Q: The target is the SseB protein N-terminal domain-containing protein from Methanobrevibacter.

Target sequence: MEIKENNLKELIEKYMSIEETEENHEELHQLGHEIDHVIFDNNFYLVTHNDGEEKEIVSLIVGEDDEYFIPLYTDDEEVKEAIEIFKKEDSDAIFETEIVASTDILETYLDDDTFLGIAINPPKYDFVIFSQNVIEDHQDCC

Starting binder: RWRFFRAGASSPEAEEVRREYAEVLRRFRAAGAKSEEGEILQRRLRKLVKLIHLLEAMYREARRR

Co-folded model of the target and the binder:
């Protein structure tokens, strides 16, 4: 499993550069769908944490009831920056990377009520695939 | 299925933003992700998530001093 060259960072940066106005709504809609498809077709770095007991996935808490996103990173540069930040929270632990398909992560955690989705290169980027979107896509297959 | 190391907890400065996030999330779930209102709310949620994480980073730096 490998990280393939793609235009995802360019697309997300464009998305973030567009002011959210009525005039731009259709452009944001179309671009958001394009970004979704590129994310679903690709693999990403995931960060793991190991403090000597068990390897764990790093997740980002957002909600009040331990609701969380799983951060995924597009390339070595992004994931190395993230690990430097995570080391500030636990400097004695080992942080490593694994390559995963975005759809495998989504499907694995979709049945967890506290799982909110995946975030791409957070907090630099603000693009998130919400689990609600994936759930609704599955319901449409019927 | 993996266990989680959860980062980014407990910034008082982010508490008000987390309350807004919870309200918008509730509306998003009610509207549905495929509706026009749901898409607008989703974009709002993305901005709130980013803001929460930025405020938590600032809080951590302040506590380290």
């Amino acid at each position: 499993m490998e990280i393939k060259e793609n235009n995802l960072k360019e697309l997300i940066e464009k998305y973030m550069s567009i002011e959210e106005t009525e005039e731009n709504h259709e452009e944001l809609h179309q671009l958001g769908h394009e970004i979704d498809h590129v994310i679903f077709d690709n693999n990403f770095y995931l960060v793991t944490h190991n403090d000597g007991e068990e390897k764990e996935i790093v997740s980002l808490i957002v909600g009040e009831d331990d609701e969380y996103f799983i951060p995924l990173y597009t390339d070595d540069e992004e994931v190395k920056e993230a690990i430097e930040i995570f080391k500030k929270e636990d400097s004695d632990a080992i942080f490593e990377t694994e390559i995963v398909a975005s759809t495998d992560i989504l499907e694995t955690y979709l049945d967890d009520d506290t799982f909110l989705g995946i975030a791409i290169n957070p907090p630099k980027y603000d693009f998130v695939i919400f689990s609600q979107n994936v759930i609704e896509d599955h319901q449409d297959c019927c | 299925r993996w266990r989680f190391f959860r980062a980014g907890a407990s910034s008082p400065e982010a508490e008000e933003v987390r309350r807004e996030y919870a309200e918008v999330l509730r509306r998003f779930r009610a509207a549905g992700a495929k509706s026009e209102e749901g898409e607008i709310l989703q974009r709002r949620l993305r901005k709130l998530v980013k803001l929460i994480h930025l405020l938590e980073a600032m809080y951590r730096e302040a506590r380290r001093r």

A: All structures and effects here are computed by comparing predicted interfaces, and none is measured.

Q: What does Phe4Tyr/Lys47Met do to the binder?

A: It is predicted to diminish binding. Phe4, on the binder's strand, rests against target Ile57, Tyr68, Ile70 and Tyr109, whereas tyrosine lies over by Phe86 and Glu89. In the binder's second helix, neutral Met47 loses the salt bridge to target Glu20. Either change could be responsible.

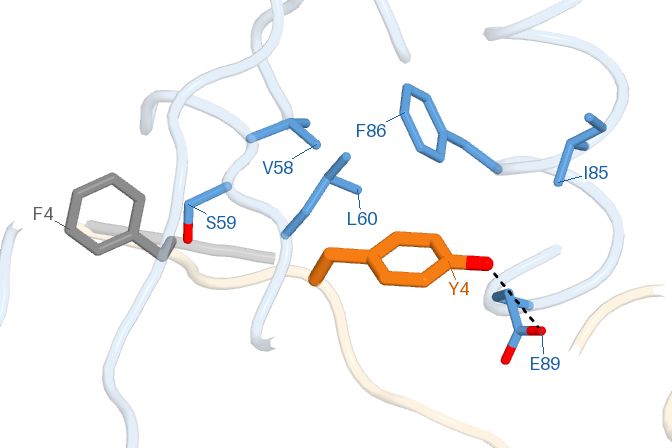
Phe4Tyr near target Leu60, Phe86 and Glu89, with the old binder overlaid on the new pose, the old side chain gray, the new orange and target residues blue. Only one of the repeated predictions is pictured each time, with dashes for its possible hydrogen bonds; the text counts only contacts that most of the models share.

Q: How about Tyr21Asp/Phe28Ser?

A: Predicted affinity is far lower. These rings in the binder's first helix cover target Val62, Leu116 and Phe130, a greasy surface that probably suits small polar groups poorly. The candidate cannot be placed reliably, so its contacts are unknown.

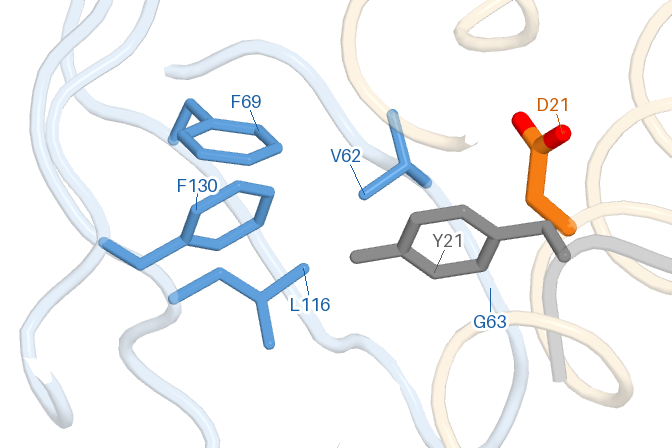
Tyr21Asp with target Val62, Phe69 and Leu116.

Q: And Ile40Lys/Ile52Arg?

A: Predicted affinity is lower. Both isoleucines only graze the target, while Lys40 forms a salt bridge to target Glu22 and Arg52 hydrogen-bonds to the backbone of Ile61 and Val62. However, binder Arg1 loses its bridge to target Asp111, and such distant losses may outweigh the gains.

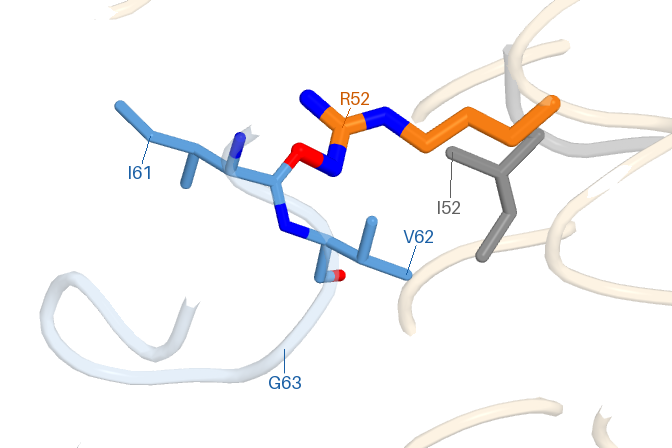
Ile52Arg beside target Ile61, Val62 and Gly63.

Q: What happens with Arg3Met/Ile52Arg?

A: This pair is also predicted to diminish binding. Met3 reaches target His49 and Phe95 but gives up arginine's salt bridge to Glu54. Arg52 again bonds to the target backbone, and binder Arg1 again loses contacts. The shared mutation is a suspect, though neither candidate isolates it.

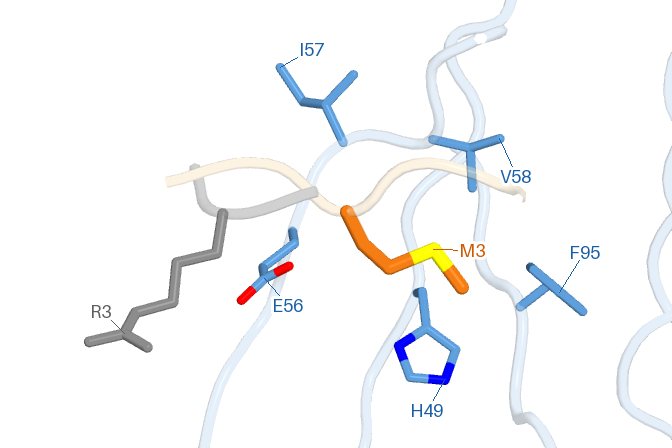
Arg3Met near target His49, Glu56 and Phe95, with the old binder overlaid on the new pose.

Q: How does Trp2Phe/Phe28Ile compare?

A: It has lower predicted affinity than the parent sequence. Trp2 spans target Thr48, Lys55, Ile57 and Glu98, while phenylalanine merely brushes Ile57. Ile28 loses the hold on target Phe130 and Gln132. Both replacements may be too short.

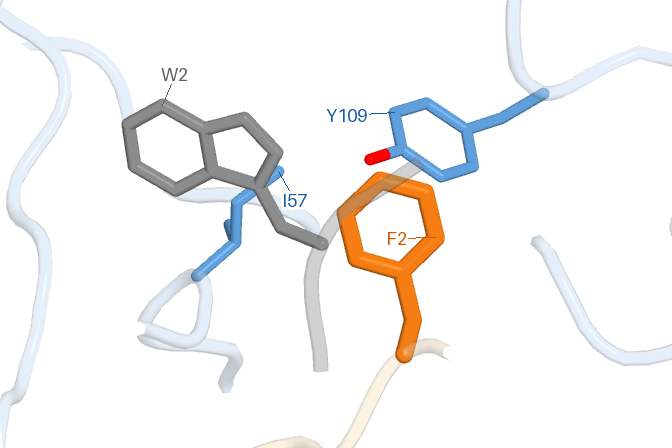
Trp2Phe near target Ile57 and Tyr109, with the old binder superimposed on the new pose.

Q: What about Ala7Val/Val49Trp?

A: It is predicted to boost binding and becomes the parent sequence. Val7 keeps the backbone hydrogen bonds to target Ser59 and Ile61 and adds contact with Leu60 and Glu89. Trp49 extends beyond target Val62 and Phe69 to Leu60, Ala119, Pro122 and Val128. Fuller hydrophobic packing at either site could explain the gain.

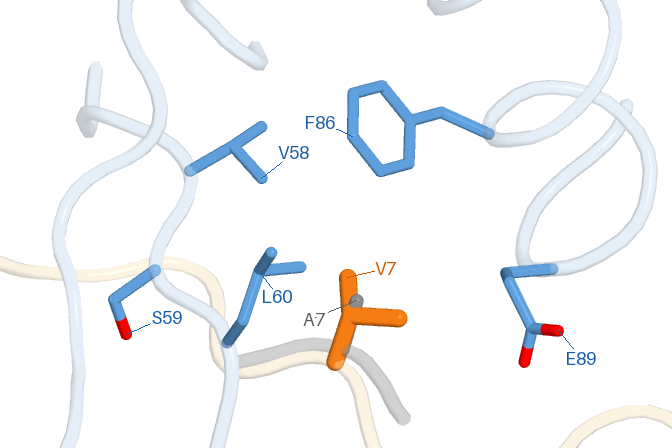
Ala7Val among target Leu60, Phe86 and Glu89.

Q: And Val7Arg/Glu39His?

A: Predicted affinity is much lower. Arg7 loses valine's strand pairing and its contact with target Leu60 and Phe86, suggesting that a long charged group fits badly. His39 still touches target His29 but lacks glutamate's hydrogen bond.

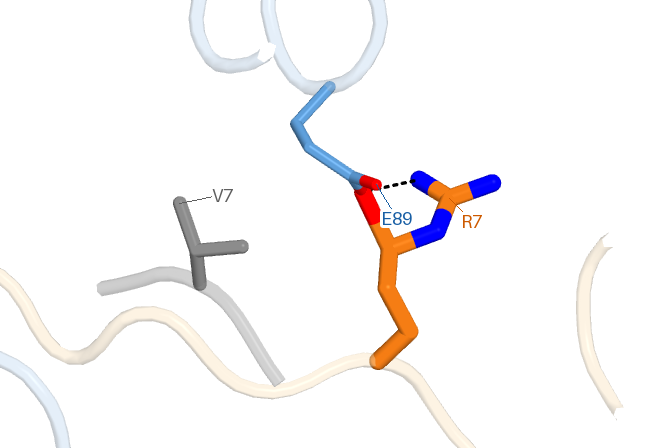
Val7Arg near target Glu89, with the old binder overlaid on the new pose.

Q: What does Leu25Arg/Arg43Lys do?

A: It is predicted to diminish binding sharply. Arg43 lies against target Tyr15 and Leu28 and pairs with Glu20, while lysine keeps only the hydrogen bond to His25. Arginine's broad, flat tip may therefore matter beyond its charge. Arg25 leans more on target Leu116 than leucine does, putting charge near a hydrophobic residue.

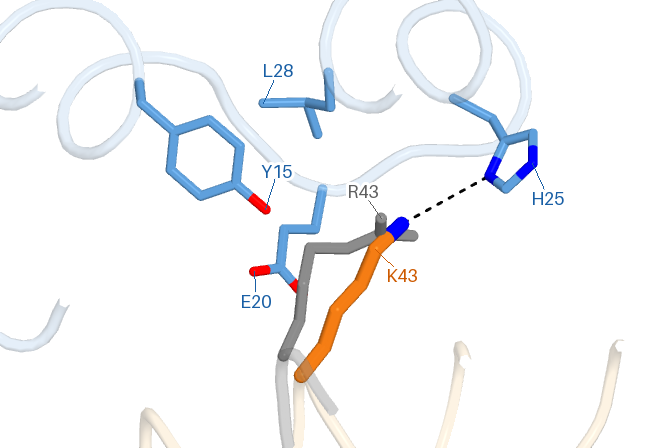
Arg43Lys with target Tyr15, Glu20, His25 and Leu28.

Q: How does Arg3Lys/Gln42Phe fare?

A: Its predicted affinity is far lower. In the parent sequence, Arg3 pairs with target Glu54, and Gln42 rests on Phe130 while hydrogen-bonding to Asn133. No trustworthy arrangement emerges for the candidate, so contacts cannot apportion the loss.

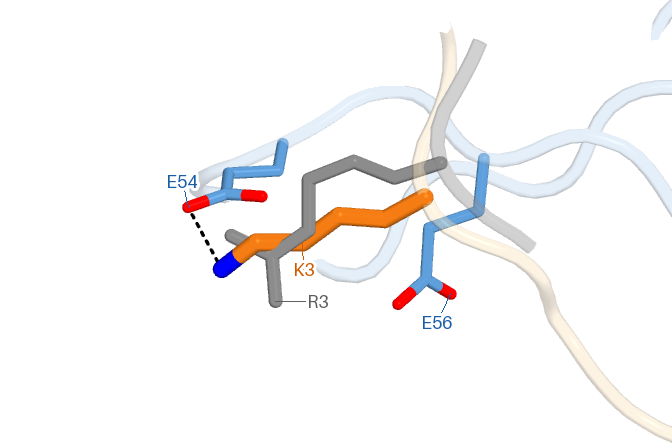
Arg3Lys beside target Glu54 and Glu56.

Q: What about Phe5His/Arg18Ser?

A: Together they are predicted to diminish binding. His5 retains the strand pairing and sits against target His49 and Phe95, though its smaller, more polar ring may suit them less. Ser18 scarcely reaches target Gly63, which arginine contacts.

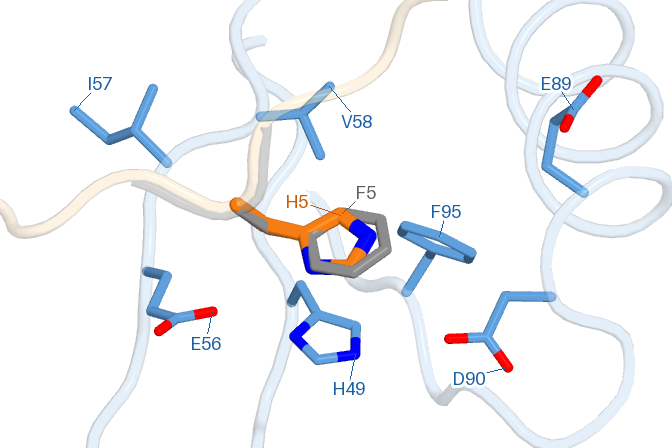
Phe5His among target His49, Glu56, Val58 and Phe95.

Q: And Arg1His/Phe28Trp?

A: Predicted affinity is much lower. His1 loses the salt bridge to target Asp111 and the contact with Tyr109. Trp28 keeps phenylalanine's partners, target Phe130 and Gln132, but binder Ala33 comes away from Gln132, perhaps because of the added bulk.

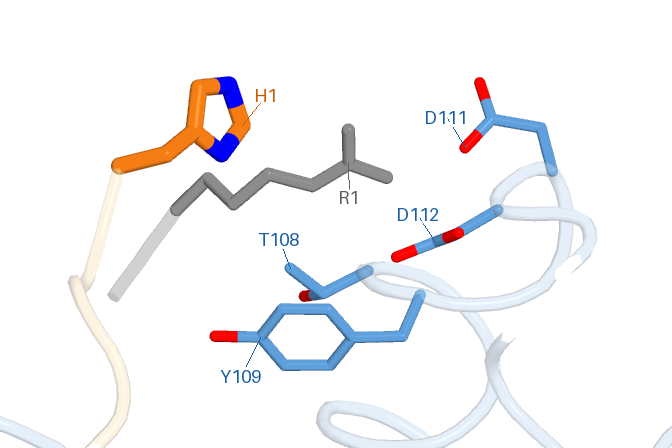
Arg1His with target Thr108, Tyr109 and Asp111.

Q: What comes of Trp2Arg/Trp49Val?

A: Predicted affinity is higher, and both mutations are carried forward. Arg2 trades some of tryptophan's packing for a salt bridge to target Glu98 and a hydrogen bond to the Lys55 backbone, plausibly a better match for that charged surface. Position 49 returns to valine and touches less of the target, so the large ring appears dispensable.

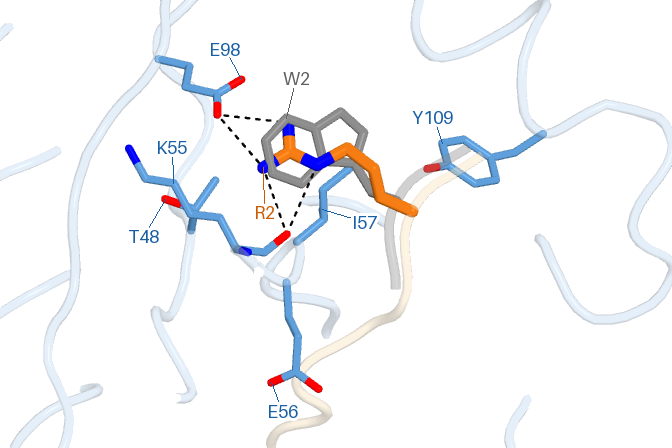
Trp2Arg among target Lys55, Ile57, Glu98 and Tyr109.

Q: How about Ile52Asn/Leu54Phe?

A: This candidate is predicted to diminish binding. Before and after, position 52 only skims target Val62, and position 54 skims Pro123. The contacts do not explain the decline.

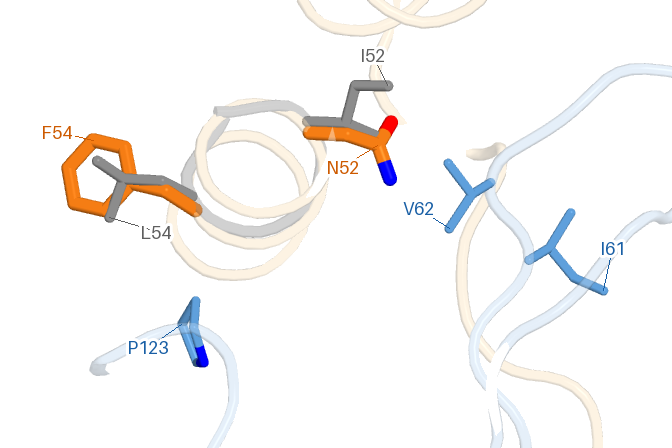
Ile52Asn/Leu54Phe near target Ile61, Val62 and Pro123.

Q: What does Arg1His/Leu45Ala do?

A: Predicted affinity is about the same. Here His1 stays on target Tyr109 and replaces the Asp111 salt bridge with a hydrogen bond, while Ala45 still touches target Phe130. This hints that Phe28Trp contributes to the earlier drop, although the parent sequences differ. Neither mutation is kept.

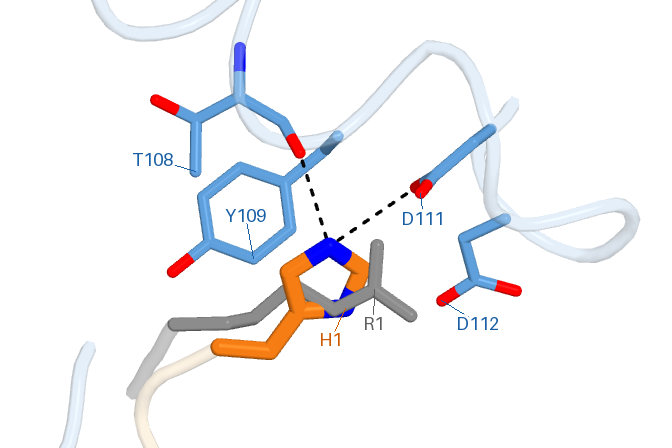
Arg1His beside target Thr108, Tyr109 and Asp111.

Q: And Val7Ile/Ile52Leu?

A: Predicted binding hardly changes, so the parent sequence stays. Ile7 preserves valine's contacts and adds target Val58, suggesting room for a slightly larger branched group. Leu52, like isoleucine, only grazes target Val62.

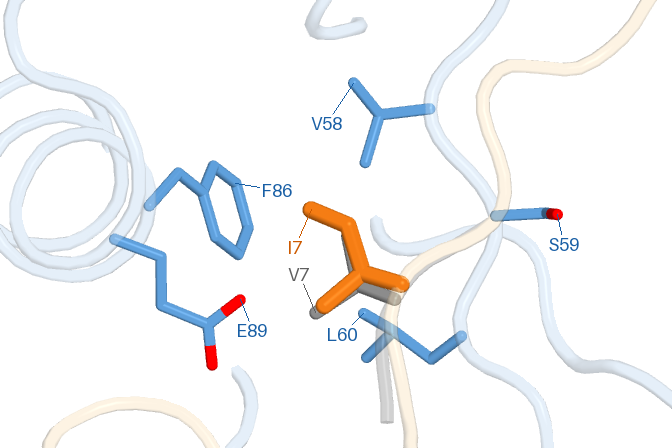
Val7Ile among target Val58, Leu60 and Phe86.

Q: How does Val7Thr/Arg29Lys compare?

A: It is roughly level in predicted affinity and is not carried forward. Threonine, shaped like valine, keeps the strand pairing and exchanges contact with target Leu60 for a hydrogen bond to Glu89. Lys29 loses the salt bridge to target Glu67. These effects may be small or may cancel.

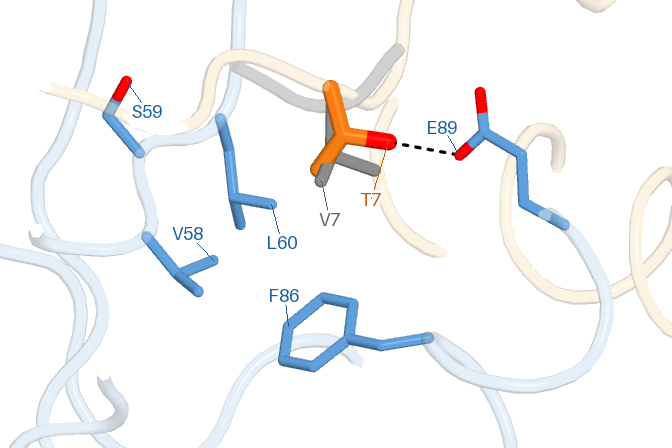
Val7Thr with target Leu60, Phe86 and Glu89.

Q: What happens with Tyr21Phe/Lys50Ala?

A: The pair is predicted to boost binding and joins the parent sequence. Without the hydroxyl, Phe21 adds target Phe69 to Val62 and Leu116, which seems to suit this nonpolar patch. Ala50 loses a hydrogen bond to the backbone of target Lys124 but still touches Asp126. The two contributions cannot be separated.

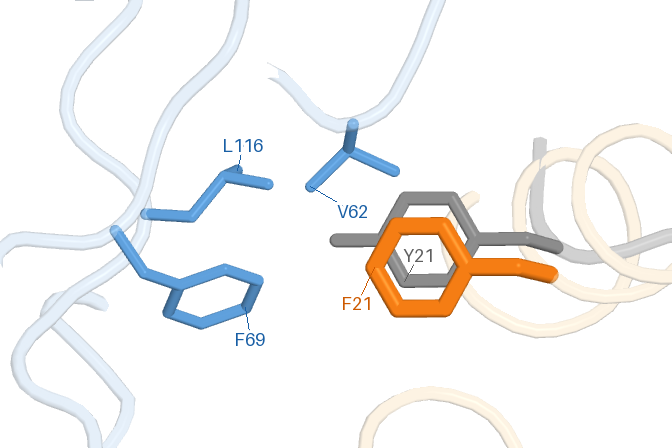
Tyr21Phe among target Val62, Phe69 and Leu116.

Q: What about Val7Asp/Ala9Asp?

A: Predicted affinity is far lower. Neither aspartate holds a stable contact, so Val7's strand pairing and packing disappear, along with Ala9's contact with target Ile61. The cost of burying charge and repulsion from target Glu89 are plausible causes.

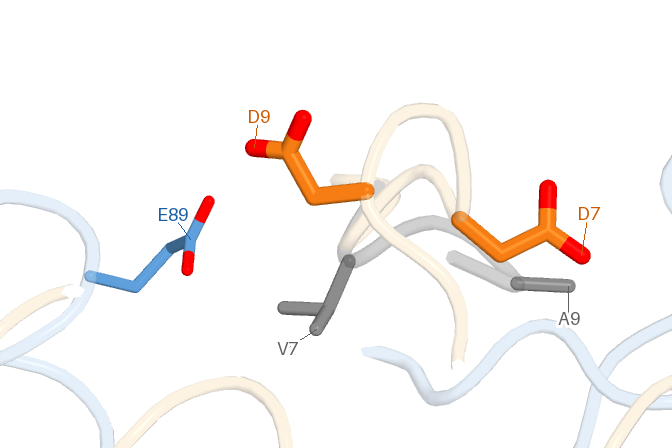
Val7Asp/Ala9Asp near target Glu89, with the old binder superimposed on the new pose.

Q: Which candidate ranks highest overall?

A: The one carrying Trp2Arg/Ala7Val/Tyr21Phe/Lys50Ala, whose predicted affinity is far higher than the starting binder's.

Its sequence: RRRFFRVGASSPEAEEVRREFAEVLRRFRAAGAKSEEGEILQRRLRKLVALIHLLEAMYREARRR

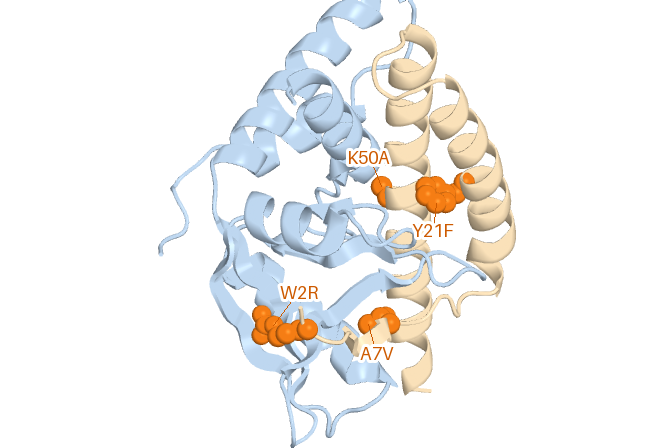
The whole final complex, with the target pale blue, the binder pale orange and side chains that differ from the start as orange spheres.

Q: What does this target want from a binder?

A: The predictions favor a binder strand paired with target Ile57, Ser59 and Ile61, with phenylalanines at positions 4 and 5 and a compact branched residue at 7, whether valine, isoleucine or threonine. Just before the strand, arginines at 1, 2 and 3 meet target Asp111, Glu98 and Glu54, although histidine can serve at 1.

On the helices, they favor Phe21 against target Val62, Phe69 and Leu116, Phe28 and Gln42 against target Phe130, and Arg43 by target Tyr15 and Glu20. Valine suffices at binder position 49, as does alanine at 50.

They disfavor charge at binder position 7, small polar replacements for the rings at 21 and 28, and polar residues at 52. Even conservative swaps at 4, 28 and 43 call for caution. Because the mutations come in pairs, these single-position preferences remain inferences.